Nanobody variants against a DUF982 domain protein

The starting design is a nanobody that rests mainly through its CDR3 loop against the helices and a short loop of a DUF982 domain-containing protein from the Rhizobium/Agrobacterium group. All structures and binding effects here are computed, and none has been measured.

Target sequence: MKNVICFPAHRQRIEIKRCAGNLDRLNGEAASRYWREEMRLLAARLSAIGMCEAEVSKQALLFTGAVMEEMQRAYAERAITAE

Starting design: EVQLLESGGGLVQPGGSLRLSCAASGRTFSIYSMGWFRQAPGKGREFVATIYWSDGTAYYGDSVKGRFTISRDNSKNTAYLQMNSLRAEDTAVYYCAAATYPSIRYKSAEVYDYWGQGTQVTVSS

In silico complex, binder last:
Amino acid sequence: MKNVICFPAHRQRIEIKRCAGNLDRLNGEAASRYWREEMRLLAARLSAIGMCEAEVSKQALLFTGAVMEEMQRAYAERAITAE
Amino acid sequence: EVQLLESGGGLVQPGGSLRLSCAASGRTFSIYSMGWFRQAPGKGREFVATIYWSDGTAYYGDSVKGRFTISRDNSKNTAYLQMNSLRAEDTAVYYCAAATYPSIRYKSAEVYDYWGQGTQVTVSS
Repeated sequence: MKNVICFPAHRQRIEIKRCAGNLDRLNGEAASRYWREEMRLLAARLSAIGMCEAEVSKQALLFTGAVMEEMQRAYAERAITAE
Repeated sequence: EVQLLESGGGLVQPGGSLRLSCAASGRTFSIYSMGWFRQAPGKGREFVATIYWSDGTAYYGDSVKGRFTISRDNSKNTAYLQMNSLRAEDTAVYYCAAATYPSIRYKSAEVYDYWGQGTQVTVSS
């Protein structure tokens, strides 16, 4: 397997928060279209630096999990502050 | 382009059990969660249950908690709803729904971008 490359740590946190925020504002088909495009762009970036399809898929799953964790964290904070 | 096909609906007596199935086809790799909503005559859609595809975490509506169990079989791209201790108020058309993006707002029907045709469940003496 060739070099596995992710975002630099601080950039990855920024991207996770951006995606989580965007998904929070969208529903249904609009959210589905948004996420499909985000995943297409991620795959394109990773493929452009030589990552194979299997590893691209693995990175997409890891990123998706991180985005979901961020949405859960932000929701929990809103629930605390909203009572 | 995900297609959802429900089955298992029917007529059952109070206290009885029924098992619904929802088979997904098409771009099933894009499914993040699947769930069930129901709509009784003259009422809006009510959240019943949802299951997250990757880890199997399940959530239930208050009116069915303890009586209904949602499960999944990833190899068949199918979700199941086991309905026990059925009551007359469970009579409704049951709709399978899928979200093809990550979302935590599982009780809201607007989150789900794909829907089945509905299957009738009737609980009557």

Numbering runs sequentially along each chain, without an antibody scheme. The binder's CDR3 reaches from the target's Leu23–Gly28 stretch, across Ser32 and Trp35, to the helical surface between Thr64 and Tyr75. CDR1 lies by the target's Trp35, Arg36 and Thr64, and CDR2 by Met68. Each change is made in the binder and compared with the template, the best design so far.

1. Problem: What does P102R, in CDR3, do to the starting design? Solution: It is predicted to diminish binding greatly. The binder's Pro102 nestles among the target's Leu23, Trp35, Thr64 and Met68, while the variant cannot be placed reliably. A long, charged side chain probably suits this largely nonpolar hollow poorly.

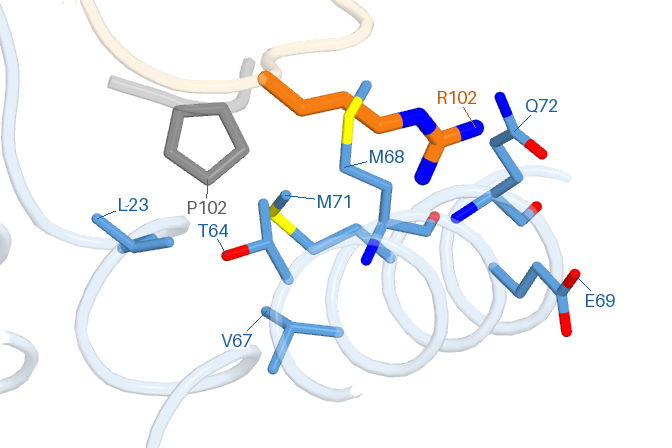
P102R (old side chain gray, new orange) is overlaid on the template's pose near the target's Leu23, Thr64 and Met68 (blue). These views use one predicted model apiece and draw its polar contacts as dashes; the text counts only contacts that most of the models share.

2. Problem: How does a larger ring in CDR1, Y32W, fare? Solution: The variant is less likely to bind, by the model. The binder's Tyr32 lies against the target's Trp35 and Thr64 and hydrogen-bonds to Trp35. Tryptophan keeps only Thr64, perhaps because its bulkier ring cannot sit the same way.

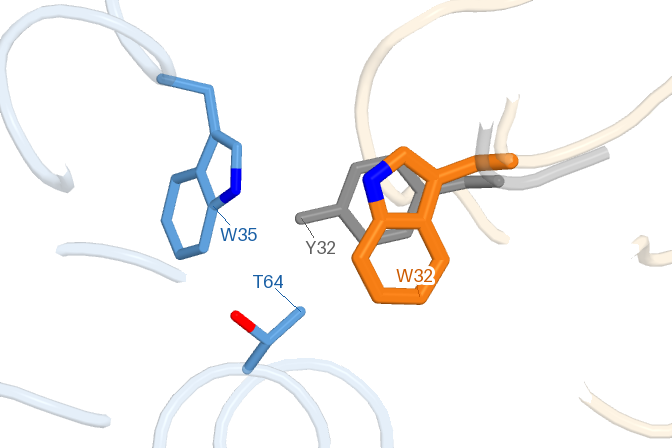
Y32W is shown with the target's Trp35 and Thr64.

3. Problem: What follows from Y101S in CDR3? Solution: The change is predicted to destabilize the complex severely. The binder's Tyr101 covers the target's Asn27, Gly28, Ala31, Ser32 and Trp35 and hydrogen-bonds to the Gly28 backbone. Serine is presumably too small to fill this space, and no dependable arrangement emerges.

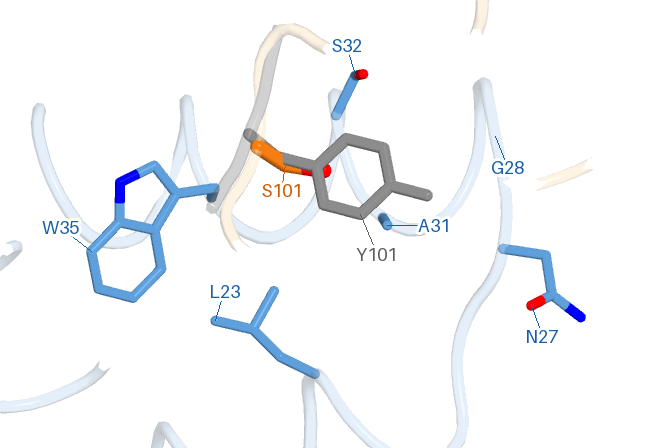
Y101S is shown with the target's Gly28, Ala31, Ser32 and Trp35.

4. Problem: What if the ring stays and only its hydroxyl goes, with Y101F? Solution: Predicted binding falls sharply. The model finds no convincing placement for this variant. Phenylalanine cannot make tyrosine's hydrogen bond to the target's Gly28 backbone, which this particular template may depend on.

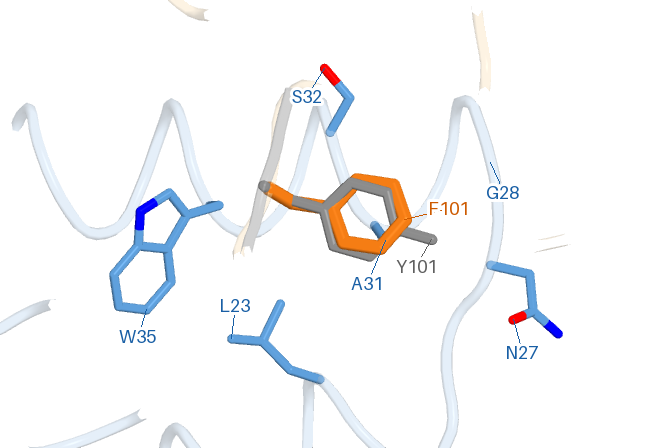
Y101F is shown with the target's Asn27, Gly28 and Trp35.

5. Problem: How do R27E/E110T, in CDR1 and CDR3, act together? Solution: The pair is predicted to diminish binding. The binder's Glu27 turns a like-charge encounter with the target's Arg36 into a salt bridge. However, Thr110 only grazes the target's Gly28, whereas Glu110 makes a backbone hydrogen bond there and leans on Asn27. The binder's Tyr32 also leaves the target's Trp35. These losses may outweigh the bridge, though neither change is tested alone.

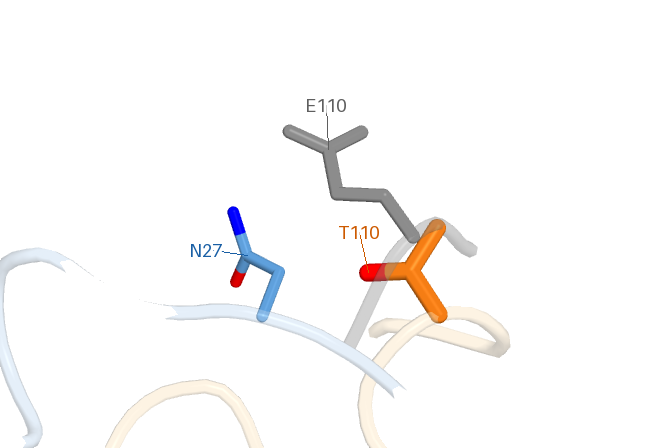
E110T is shown with the target's Asn27.

6. Problem: What does a small nonpolar residue do in P102A? Solution: By the model, this variant is far less likely to bind. Proline's fit against the target's Leu23, Trp35, Thr64 and Met68 gives way to an uncertain placement. Alanine adds neither bulk nor charge, so the missing ring, with its shape and backbone restraint, is the likely cause.

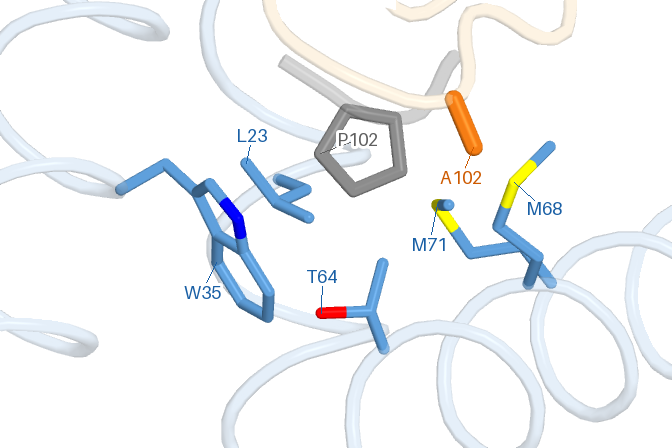
P102A is overlaid on the template's pose by the target's Leu23, Trp35 and Met68.

7. Problem: And a neutral polar residue, P102Q? Solution: A large loss of binding is predicted. Again the binder has no trustworthy position on the target. Glutamine removes the proline ring and would bring a flexible amide into mostly nonpolar surroundings.

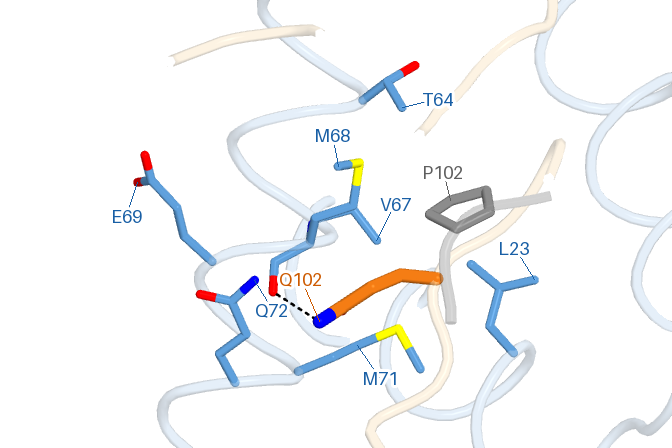
P102Q is shown with the target's Leu23, Val67 and Met68.

8. Problem: What happens with D113P, near the end of CDR3? Solution: It is predicted to boost binding. The binder's Pro113 keeps aspartate's contact with the target's Gly28 but gives up its hydrogen bond to Ser32. Elsewhere, the binder's Arg105 gains a hydrogen bond to the target's Leu23 backbone. Proline may steady the loop, and it removes a negative charge near the target's Glu29. This variant becomes the template.

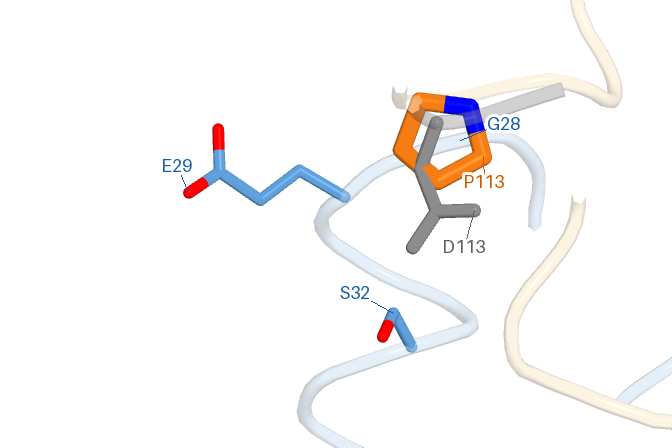
D113P is shown with the target's Gly28, Glu29 and Ser32.

9. Problem: How does Y101F fare with Pro113 in place? Solution: Now it is predicted to stabilize the complex, and it is carried forward. The binder's Phe101 loses the target's Gly28 but stays against Leu23, Ala31, Ser32 and Trp35. The binder's Tyr114 gains a hydrogen bond to the target's Ser32, while its Tyr32 lets go of Trp35. Only D113P separates this from variant 4, so proline may seat the loop in a way that makes the hydroxyl dispensable.

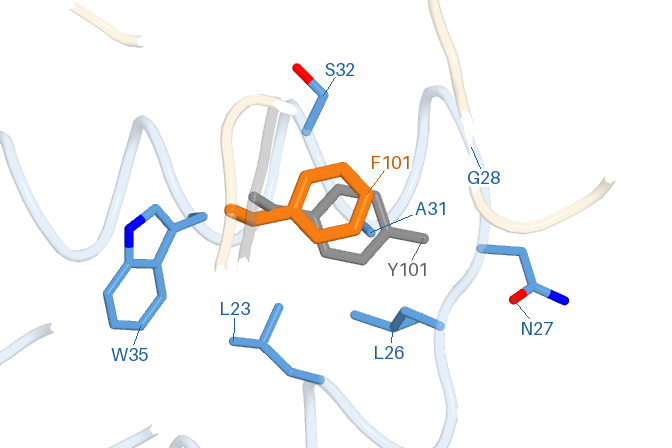
Y101F is shown with the target's Leu23, Ala31, Ser32 and Trp35.

10. Problem: What comes of S33F/Y52L, in CDR1 and CDR2? Solution: The variant is more likely to bind, by the model, and becomes the template. The binder's Tyr52 rests on the target's Met68, but Leu52 makes no lasting contact. Phe33 brushes Met68, where serine has no steady partner, and the binder's Pro102 trades the target's Met71 for Val67. These small shifts do not clearly explain the gain, and neither change can be credited alone.

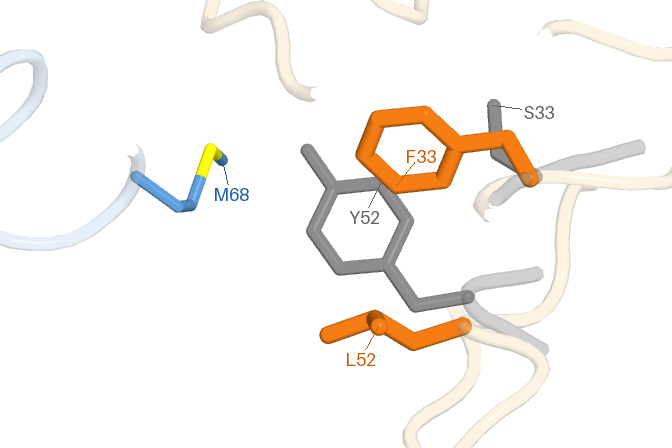
S33F/Y52L is shown with the target's Met68.

11. Problem: What does a positive charge in CDR3, Y112R, bring? Solution: It is predicted to destabilize the complex greatly. The binder's Tyr112 only skims the target's Gly28, so lost contact hardly explains why the variant has no reliable placement. Tyrosine may support the loop's shape, or arginine may be repelled by the target's Arg33 and Arg36.

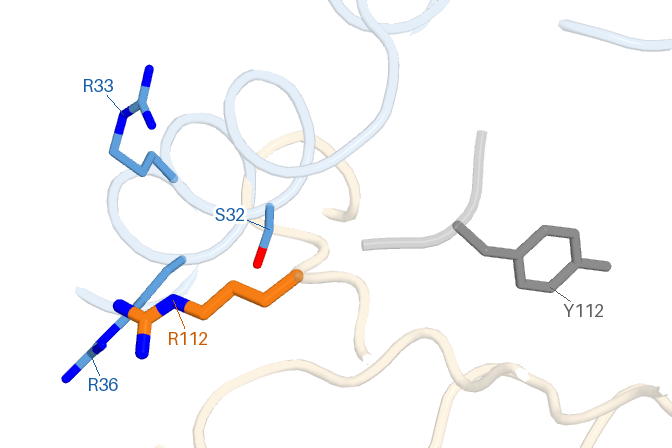
Y112R is overlaid on the template's pose near the target's Ser32, Arg33 and Arg36.

12. Problem: How does the present template respond to P102S? Solution: Predicted binding drops steeply. The binder's Pro102 now touches the target's Leu23, Trp35, Thr64, Val67 and Met68, and with serine the docking becomes uncertain. Like alanine, serine probably leaves the hollow underfilled and the loop looser.

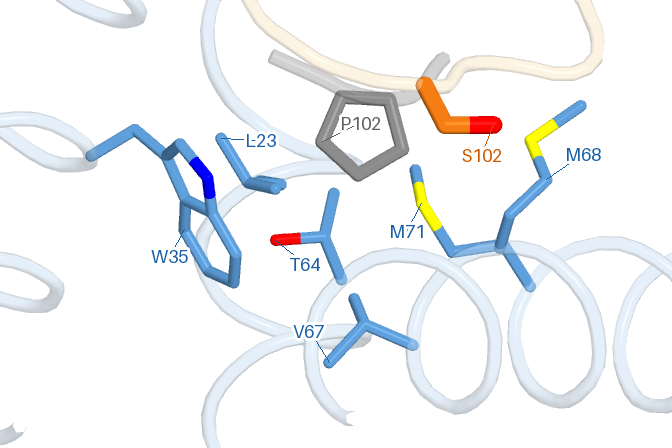
P102S is overlaid on the template's pose by the target's Leu23, Trp35 and Val67.

13. Problem: What is the effect of P102I/Y112Q, both in CDR3? Solution: The model makes this variant much less likely to bind. It offers no credible arrangement to replace proline's fit in the hollow and tyrosine's light touch on the target's Gly28. Isoleucine is nonpolar but branched, and may fit badly, though glutamine could equally be responsible.

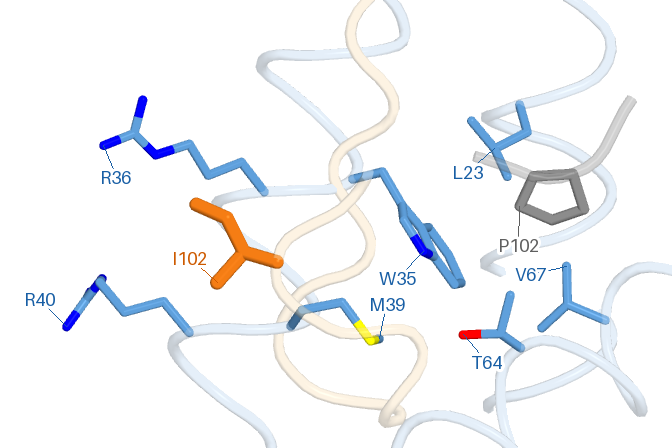
P102I is overlaid on the template's pose by the target's Leu23, Trp35 and Val67.

14. Problem: What if an acidic residue returns, with P113E? Solution: This is predicted to diminish binding greatly. The binder's Pro113 lies against the target's Gly28 and Ser32, whereas glutamate hydrogen-bonds to Ser32. The binder's Val111 loses its backbone hydrogen bond to Gly28, and its Tyr114 loses the bond to Ser32. Both acids tried here reach Ser32 yet trail proline, suggesting that loop shape or lack of charge matters more.

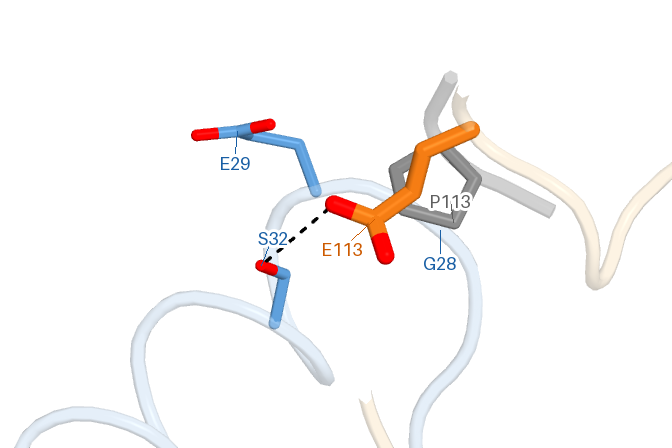
P113E is shown with the target's Gly28, Glu29 and Ser32.

15. Problem: Where does Y32F/Y114P, in CDR1 and CDR3, lead? Solution: The complex is predicted to be strongly destabilized. The binder's Phe32 keeps tyrosine's contacts with the target's Thr64 and Met68. Pro114, however, cannot make Tyr114's hydrogen bond to the target's Ser32, and the binder's Pro113 slips off that serine too. This points toward position 114, although the pair leaves the cause unproven.

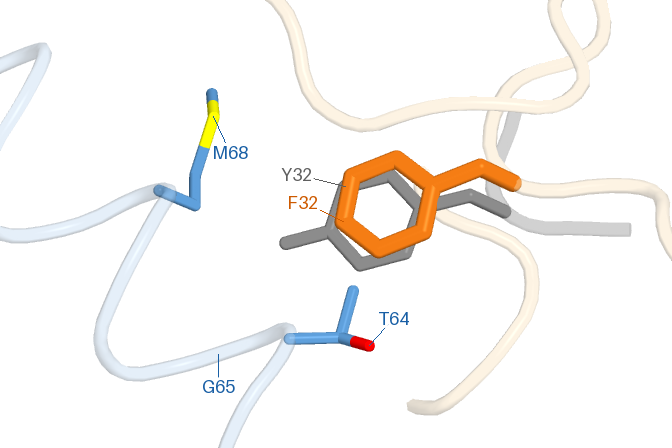
Y32F is shown with the target's Thr64, Gly65 and Met68.

16. Problem: What does R105M, in the middle of CDR3, do? Solution: The prediction is for far weaker binding. The binder's Arg105 forms a salt bridge with the target's Asp24 and hydrogen-bonds to Asn27 and to the backbones of Asp24 and Leu26. Methionine is also long but lacks the charge and side-chain donors, which probably explains why the variant finds no settled position.

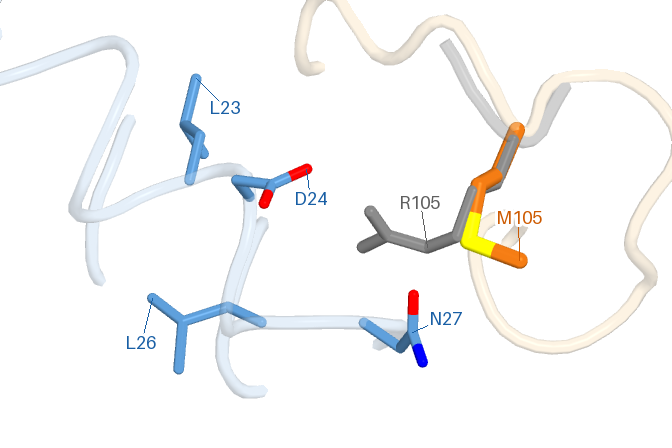
R105M is overlaid on the template's pose by the target's Asp24, Leu26 and Asn27.

17. Problem: How does S103N, also in CDR3, compare? Solution: Predicted binding is essentially unchanged, so the template stays. The binder's Ser103 lightly touches the target's Met68 and Met71, while asparagine hydrogen-bonds to the Leu23 backbone. The new bond may only repay the cost of taking the amide out of water.

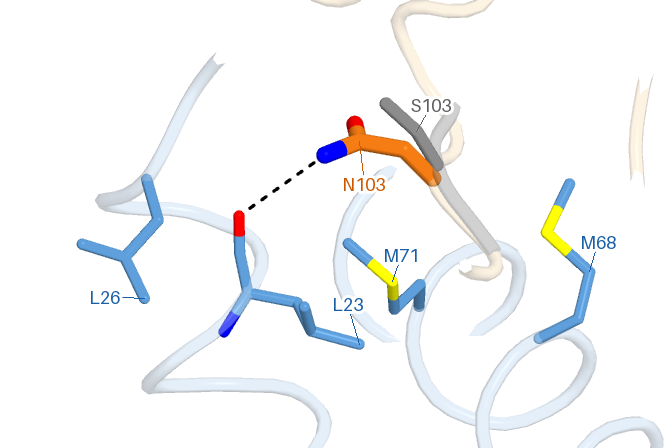
S103N is shown with the target's Leu23, Met68 and Met71.

18. Problem: What about Y106L, further along that loop? Solution: The variant is about as likely to bind as the template, by the model, and is not adopted. Neither tyrosine nor leucine makes a persistent contact with the target, which fits the lack of effect.

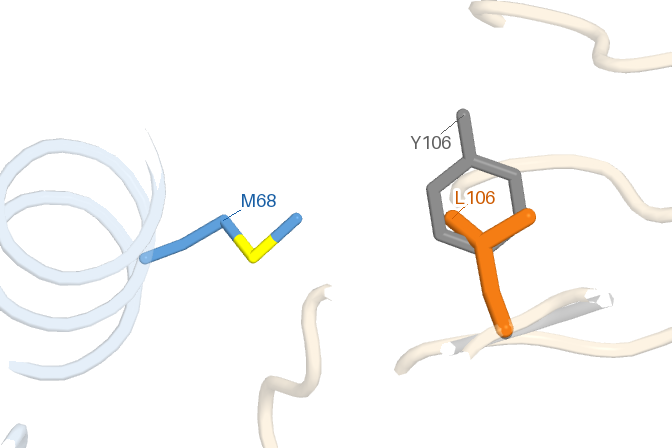
Y106L is shown with the target's Met68.

19. Problem: What results from two aromatic swaps, Y32F/F101W? Solution: Together they are predicted to diminish binding severely. In the template, the binder's Tyr32 meets the target's Thr64 and Met68, and its Phe101 meets Leu23, Ala31, Ser32 and Trp35. The variant cannot be docked with any certainty. Tryptophan may crowd the site, but Y32F appears in two unfavorable pairs and never alone, so it may contribute.

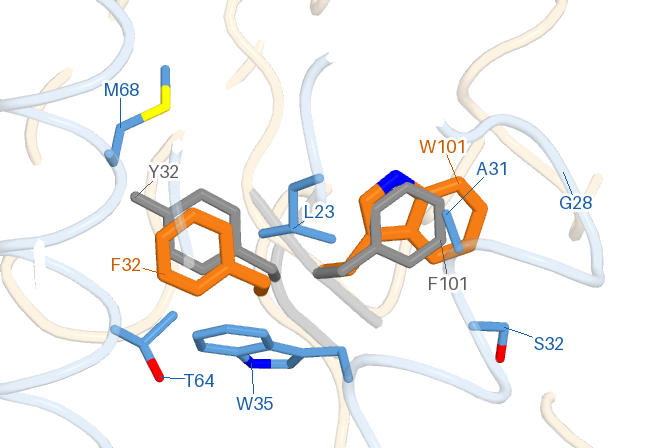
Y32F/F101W is shown with the target's Leu23, Trp35, Thr64 and Met68.

The best design overall is variant 10, carrying S33F/Y52L/Y101F/D113P. It is predicted to bind far better than the starting design, and its interface is modelled with confidence.

Final design: EVQLLESGGGLVQPGGSLRLSCAASGRTFSIYFMGWFRQAPGKGREFVATILWSDGTAYYGDSVKGRFTISRDNSKNTAYLQMNSLRAEDTAVYYCAAATFPSIRYKSAEVYPYWGQGTQVTVSS

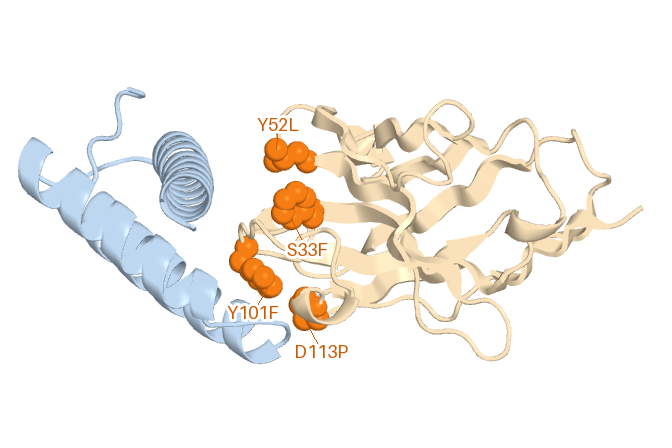
The final complex has the target in pale blue, the binder in pale orange and the changed side chains as orange spheres.

For this target, the predictions favor an interface carried by CDR3. The binder needs proline at 102, in the hollow formed by the target's Leu23, Trp35, Thr64, Val67 and Met68. Beside it, position 101 suits a six-membered aromatic ring, with phenylalanine preferred to tyrosine only once Pro113 is present. The binder's Arg105 supplies charge and hydrogen bonds to the target's Asp24–Asn27 stretch, and its Ile104, never varied, covers Met71, Gln72 and Tyr75.

Around the target's Gly28 and Ser32, the predictions favor the binder's Pro113, with backbone hydrogen bonds from positions 110 and 111 and tyrosines kept at 112 and 114. Outside CDR3, they favor the binder's Tyr32 and the Phe33/Leu52 pair. Positions 103 and 106 tolerate the changes tried. They argue against replacing Pro102 or Arg105, shrinking 101 to serine, and putting tryptophan at 32, arginine at 112 or an acid at 113. A new salt bridge or hydrogen bond does not by itself ensure better predicted binding.